# Mutating a minibinder against a ParB/Sulfiredoxin domain protein

The target is a ParB/Sulfiredoxin domain-containing protein from Thermoprotei.

Target sequence: MESHLYNTNLLPLLIHIFGRDSVYRDLDPKKLQLRTCIVDSSLLLPHEGVEKSRLELLIKVIERSGYVKHPITVDARTFIILDGHHRFKALEELGIKYVPVFFVDYVEEYVDVKPFRKDIHVSKYSVISKVYIEKGVYPPRTTRHIFSGILLPTSYIQLETLRELNGKSSPLLKIPSIICPTENSTSRRTS

Starting binder: MTKEEKKEAAGEAFRKGLKPLFKQANDLSFRPGTKEDKKEWNETFQKMIAVKQKFDRAMRRIEA

This is the structural model for those sequences.
């Protein structure tokens, strides 16, 4: 893996420009990375739009199967969705408030972003700028995130389980915004 | 303006100042990382810090 200009400089940029190394001070990105958690979807920030036809098909697939096969991949520092925009939007359309998330640490060398087409220049800087500076999203199929040496998990979480969490989110029954298992995950593999 | 409206305006000015600098950082990330490239990165970063310091002063004034 290339020890690159942008990978080595991202953490100082977050600290000095945004005032902290992560958006949520109570969360430790080093402890969150490579864990699958259930997360309040309102905390997540997309960086790409979705294709309507793929979205409509995915909604039908999730409803008919009754489960969510893959968690949404999210950066633990910025809460930007790195992969799974269609799953995020599909769950939103289905009224699901708490979604399965696989956390990674965007400052680490095991996360890369490449342009979907070679005539587009994207980097971790441009993704952060699009979301936090421009307050927008790219068109679909603009970026491709790569996770080197990481076995991306499957969750197979039941849609009904997620719907039950909606009911517990009332003002009278407060639940945490992020629910993570206390045990080590099998998603972390030696690379 | 309300305190919240002043904060929103300060945030918008902050983002406006940072936008070209993030574009420059993005462009630099595609370079080979020579001594000159690292120097340009550091200069871009120092400009970002200056924009942040301006924002921090504005926020302190609003909170006062």
């Amino acid at each position: 893996m290339e020890s690159h200009l942008y990978n080595t400089n991202l953490l100082p940029l977050l600290i000095h420009i945004f005032g902290r190394d992560s958006v949520y001070r109570d969360l430790d990105p080093k402890k969150l990375q490579l864990r699958t958690c259930i997360v309040d979807s309102s905390l997540l920030l997309p960086h790409e739009g979705v294709e309507k036809s793929r979205l409509e098909l995915l909604i039908k697939v999730i409803e008919r199967s009754g489960y969510v096969k893959h968690p949404i991949t999210v950066d633990a520092r910025t809460f930007i969705i790195l992969d799974g925009h269609h799953r995020f939007k599909a769950l939103e359309e289905l009224g699901i408030k708490y979604v399965p998330v696989f956390f990674v640490d965007y400052v680490e060398e095991y996360v890369d972003v490449k342009p979907f087409r070679k005539d587009i220049h994207v980097s971790k800087y441009s993704v952060i700028s699009k979301v936090y500076i421009e307050k927008g999203v790219y068109p679909p199929r603009t970026t491709r995130h790569i996770f080197s040496g990481i076995l991306l998990p499957t969750s197979y979480i039941q849609l009904e389980t997620l719907r039950e969490l909606n009911g517990k989110s009332s003002p009278l029954l407060k639940i945490p915004s992020i629910i993570c298992p206390t045990e080590n995950s099998t998603s972390r593999r030696t690379s | 303006m309300t305190k919240e409206e002043k904060k929103e305006a300060a945030g918008e000015a902050f983002r406006k100042g940072l936008k070209p600098l993030f574009k420059q950082a993005n462009d630099l990330s595609f370079r080979p990382g020579t001594k000159e490239d690292k120097k340009e990165w550091n200069e871009t970063f120092q400009k970002m810090i200056a924009v942040k310091q301006k924002f921090d002063r504005a926020m302190r004034r609003i909170e006062a």

Every structure and binding outcome here is computed, not measured.

## K19->R and F45->L

In the binder's first helix, K19 rests against the target's I133 and E134, while F45 in the second covers the target's P12, L13 and H16. What happens with K19->R and F45->L?

The variant is predicted to bind far worse and cannot be placed reliably on the target. Leucine may cover too little of that largely nonpolar patch, though the arginine could also be responsible.

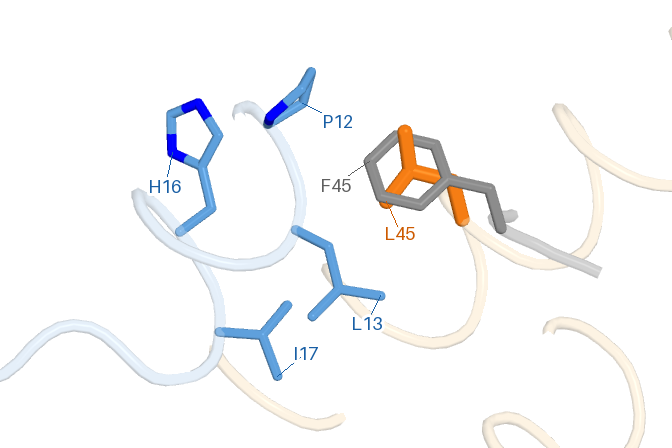
F45->L beside the target's P12, L13, H16 and I17, with the old side chain gray, the new one orange and target residues blue. The close-ups each come from a single predicted structure, whose polar contacts are dashed; the text goes by what most predictions agree on, which may be fewer bonds.

## R31->Y and K52->V

The binder's loop residue R31 grazes the target's H4, and K52, in the second helix, lies against the target's I17. How does the next step, R31->Y with K52->V, fare?

Predicted binding is much worse, and no dependable complex emerges. Valine may be too short to reach I17, but its effect cannot be separated from the tyrosine's.

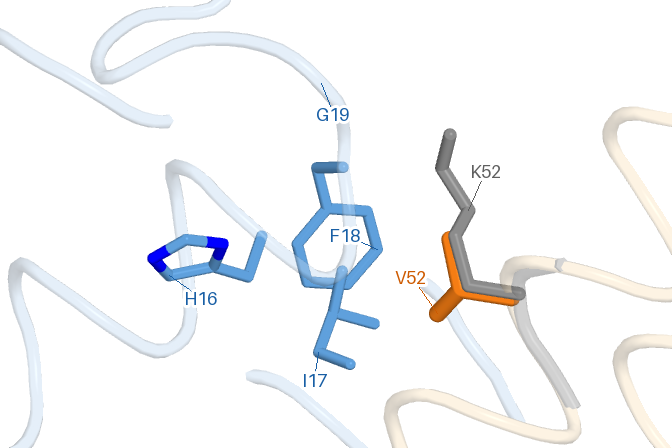
K52->V overlaid on the earlier pose, near the target's H16, I17, F18 and G19.

## F14->L and L28->G

F14 and L28, in the binder's first helix, only brush the target's I17 and L5, respectively. What do F14->L and L28->G do?

This pair is also predicted to bind far worse, with its placement uncertain. Such light contacts hardly explain the loss, although glycine can destabilize a helix.

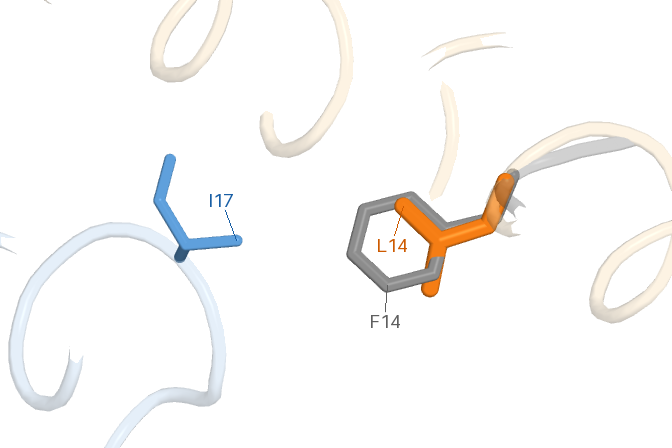
F14->L overlaid on the earlier pose, next to the target's I17.

## F14->L and W41->H

W41, in the binder's second helix, leans on the target's N9, L13 and Y125. What if W41->H accompanies F14->L, at the edge of the target's I17?

The design is predicted to bind much worse and finds no convincing position. Histidine is smaller and more polar than tryptophan and may fill the site poorly, but F14->L remains a suspect too.

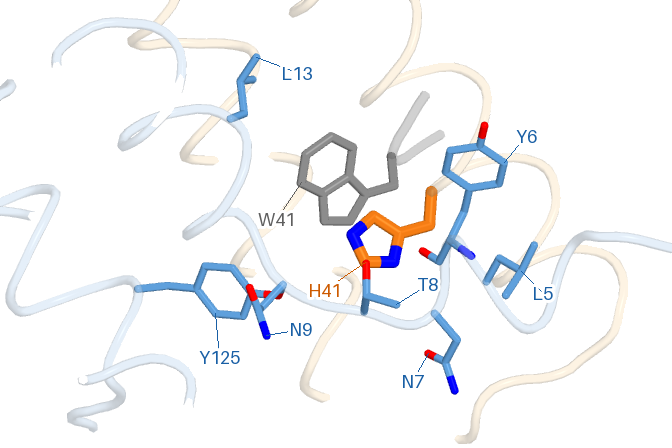
W41->H among target residues including Y6, N9, L13 and Y125.

## D27->Q and F30->Y

Late in the binder's first helix, D27 skims the target's H121, and F30 sits against H121 and V122 in the same target loop. How do D27->Q and F30->Y compare with the start?

Together they are predicted to bind far better, and the variant becomes the incumbent. Y30 keeps the ring contacts and adds a hydrogen bond to the backbone of V122, while Q27 makes no lasting contact. The hydroxyl is the likelier source of the gain, though removing aspartate's charge may help.

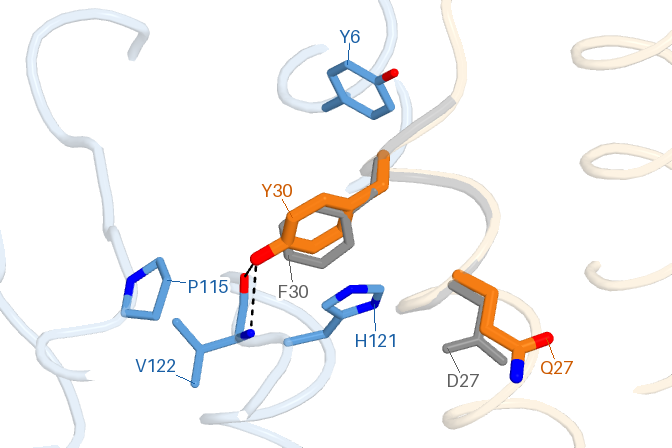
F30->Y and D27->Q with the target's Y6, P115, H121 and V122.

## K52->R

The binder's K52 lies along the target's I17. Does K52->R, which keeps the positive charge, make a difference?

It does: the variant is predicted to bind better and takes over as the incumbent. R52 still touches I17 and now hydrogen bonds to the target backbone at I17 and F18. These residues end a helix, where free carbonyls probably suit arginine's broad array of hydrogen bond donors.

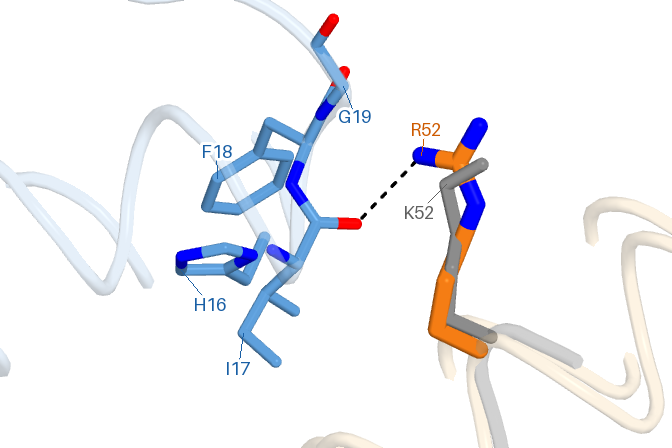
K52->R beside the target's H16, I17, F18 and G19.

## Y30->F and W41->F

The incumbent's Y30 touches the target's H121 and V122 and bonds to the latter's backbone, while its W41 meets the target's N9 and Y125. What comes of Y30->F with W41->F?

The result is predicted to bind far worse. F41 keeps tryptophan's partners, and F30 keeps its ring contacts and reaches the target's E2, but the hydrogen bond is gone. The binder's S29 also slips off Y125. The missing hydroxyl is a plausible cause, though this step does not isolate it.

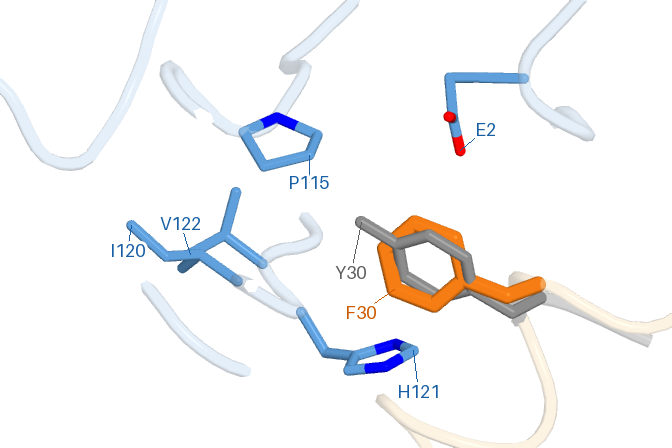
Y30->F with the target's E2, P115, I120, H121 and V122.

## A25->L and W41->F

A25, in the binder's first helix, touches the target's Y125, as does W41, which also meets N9. What happens when A25->L joins W41->F?

This combination is predicted to bind better, so both mutations pass into the incumbent. L25 stays against Y125, and F41 now contacts the target's Y6 and Y125. The binder's N26 gains the target's V122, while S29 loses Y125. A larger residue at 25 and a smaller ring at 41 may fit together around Y125, though neither earns the credit alone. Since F41 is tolerated here, suspicion for the previous step falls more on Y30->F.

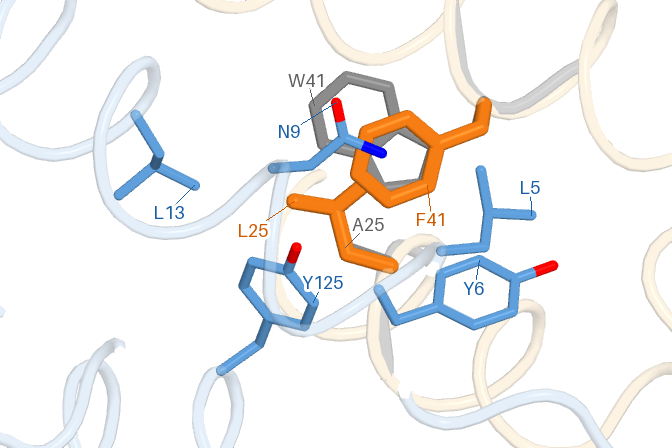
W41->F and A25->L with the target's L5, Y6, N9, L13 and Y125.

## R52->W

The binder's R52 lies on the target's I17 and bonds to the backbone of I17 and F18. How does an aromatic side chain do, in R52->W?

It is predicted to bind far worse, with no trustworthy placement. As the only mutation, it accounts for the loss. Tryptophan offers nonpolar surface but probably cannot reproduce arginine's reach and backbone bonds.

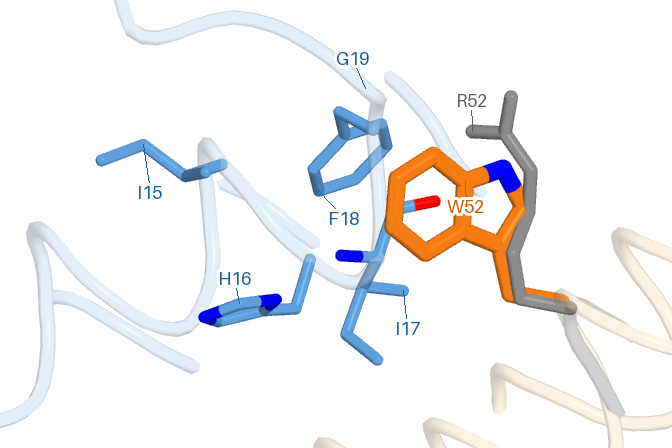
R52->W overlaid on the earlier pose, near target residues I15 through G19.

## F14->E and R52->L

The incumbent's F14 and R52 both press on the target's I17, with R52 also bonding to the nearby backbone. Where do F14->E and R52->L lead?

Predicted binding becomes much worse, and the binder adopts a different pose. E14 forms a salt bridge with the target's R188, and L52 touches I179, both near the target's C-terminus. Giving up a nonpolar ring and the backbone bonds together probably weakens the original site, and the new contacts do not make up for it.

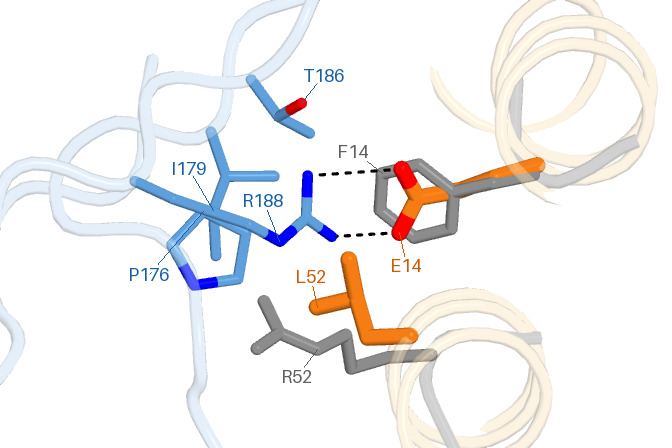
R52->L and F14->E in superimposed designs, with the target's P176, I179, T186 and R188.

## K19->W and F22->W

The binder's K19 touches the target's E134, and F22, one helical turn along, nestles among the target's L13, F18, Y125, S129 and I133. What is the effect of K19->W and F22->W?

The variant is predicted to bind far worse, and its position is unresolved. Tryptophan may overfill the snug pocket at 22, while losing lysine removes a positive charge beside E134. Either could matter.

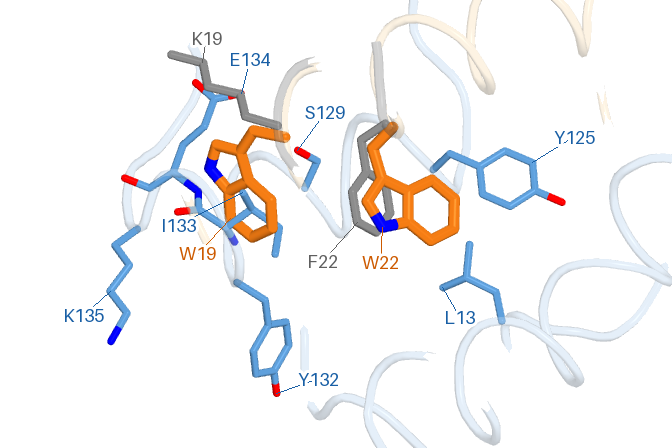
F22->W and K19->W overlaid on the earlier pose, with target residues including L13, Y125, I133 and E134.

## R31->S

In the incumbent, loop residue R31 only brushes the target's Y6. What does R31->S change?

The variant is predicted to bind about as well, so the incumbent keeps arginine. S31 does form a hydrogen bond to Y6, but at the rim of the interface such a bond may do little more than replace one with water.

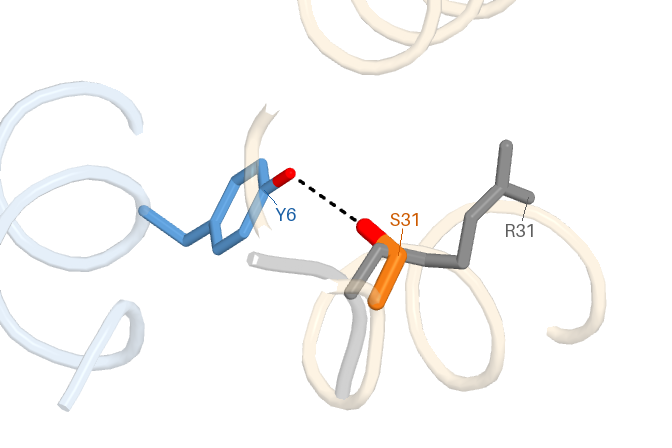
R31->S next to the target's Y6.

## S29->Y and G33->Y

S29, in the binder's first helix, lightly touches the target's Y6 and S123, and G33 in the loop skims Y6. How do S29->Y and G33->Y perform?

They are predicted to bind much worse. Y29 settles against Y6 and S123, and Y33 against the target's L5, while the binder's N26 loses its contact with V122. The added contacts do not explain the decline; perhaps the rings crowd the interface, or the loop needs glycine's flexibility.

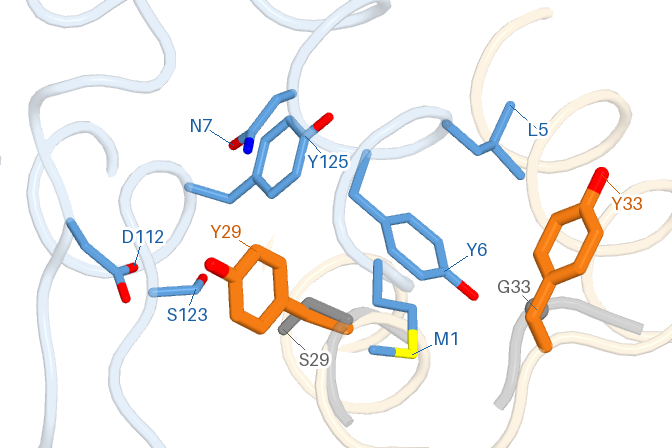
S29->Y and G33->Y with target residues including L5, Y6, S123 and Y125.

## L18->I and L25->Y

In the binder's first helix, L18 spans the target's I17 and I133, and L25 rests on the target's Y125. What follows from L18->I with L25->Y?

This design is predicted to bind far worse and has no reliable docking arrangement. Isoleucine branches closer to the backbone and may fit badly, or tyrosine may be too large for a spot that accepts alanine and leucine.

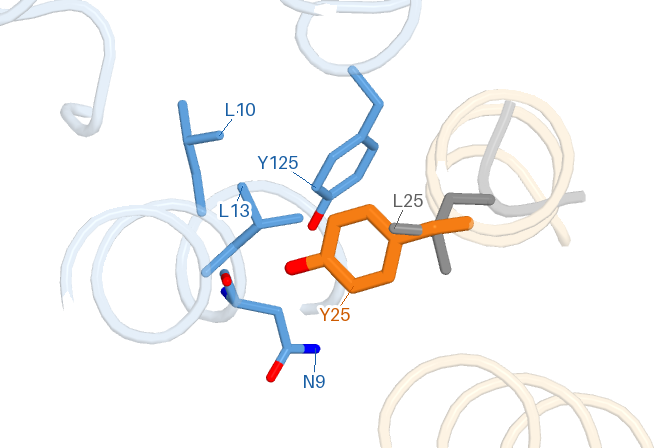
L25->Y overlaid on the earlier pose, near the target's N9, L10, L13 and Y125.

## K38->V

K38, in the binder's second helix, has no consistent partner on the target. Does K38->V matter?

Predicted binding is essentially unchanged, and the mutation is not kept. V38 just reaches the target's L5, while the binder's F41 loses Y6 and R52 no longer lies against I17, though its hydrogen bonds persist. Position 38 seems peripheral.

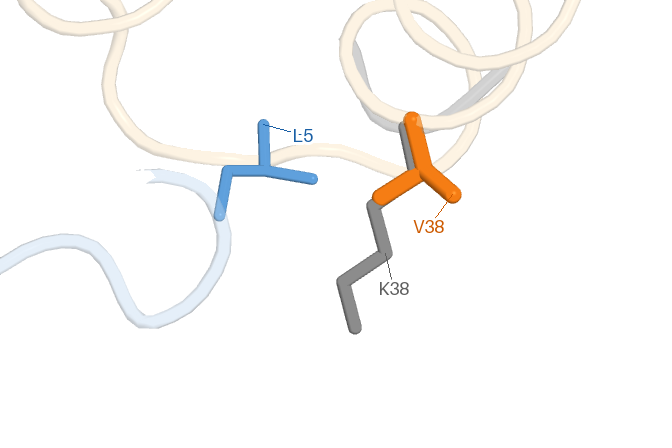
K38->V beside the target's L5.

## L25->K and R52->F

The binder's L25 covers the target's Y125, and R52 holds the target's I17 and F18 through their backbone. How does L25->K with R52->F turn out?

The pair is predicted to bind much worse, with no credible pose. Phenylalanine's ring cannot supply arginine's hydrogen bonds, and lysine brings charge to a nonpolar contact, so both are plausible causes.

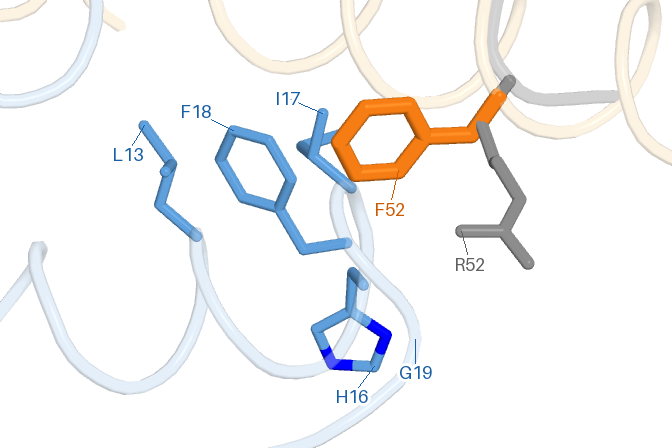
R52->F overlaid on the earlier pose, near the target's L13 and H16 through G19.

## N26->H and F41->Q

The binder's N26 bonds to the target backbone at H121 and S123 and to the S123 side chain, and touches V122 and S126. Its F41 sits against the target's Y6 and Y125. What do N26->H and F41->Q bring?

The variant is predicted to bind far worse. H26 keeps the side-chain bond to S123 but loses the backbone bonds, and Q41 only grazes Y125. The first helix also shifts its contacts: F14 and L18 lose the target's I17, F22 trades the target's F18 for I17 and I128, and K19 gains I133. Both the lost bonds and the lost ring may contribute.

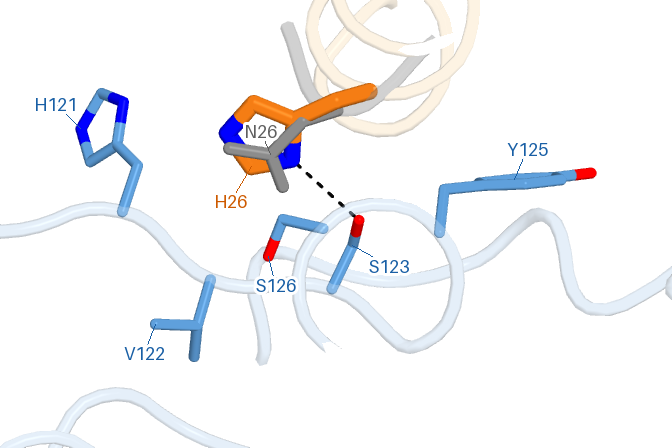
N26->H with the target's H121, V122, S123, Y125 and S126.

## What this target wants from a binder

The best design carries A25->L, D27->Q, F30->Y, W41->F and K52->R. It is predicted to bind far better than the start, with a confidently modelled interface.

Final binder: MTKEEKKEAAGEAFRKGLKPLFKQLNQLSYRPGTKEDKKEFNETFQKMIAVRQKFDRAMRRIEA

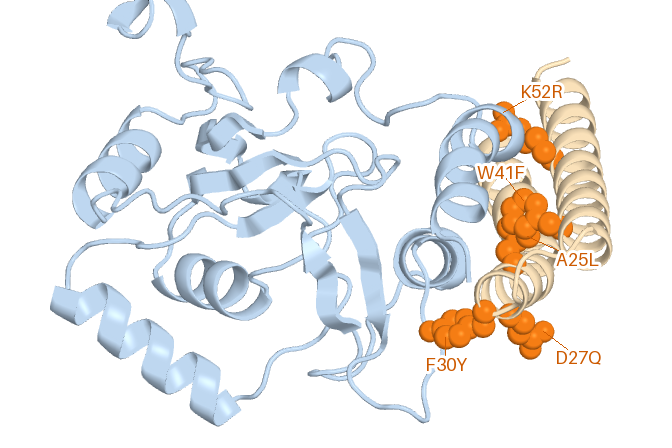
The final complex, with the target pale blue, the binder pale orange and side chains that differ from the start as orange spheres.

The predictions favor a nonpolar center fitted closely to the target's helices. The binder's F22 fills the pocket among L13, F18, Y125, S129 and I133. Its F14, L18, F45 and M48 surround the target's I17, while L25 and an aromatic ring at 41 cover the target's Y125.

Around that center, they favor side chains that hydrogen bond to the target's backbone: asparagine at binder position 26 for H121 and S123, tyrosine at 30 for V122, and arginine at 52 for I17 and F18. Arginine has the cleanest support, since a single mutation shows its advantage over lysine. Binder positions 31 and 38 look more forgiving.

The predictions disfavor hydrophobic replacements at 52, polar ones at 41, larger rings at 22 or 25, and tyrosines at 29 and 33. Apart from tryptophan at 52, these warnings come from paired mutations, so the blame on any one residue remains an inference.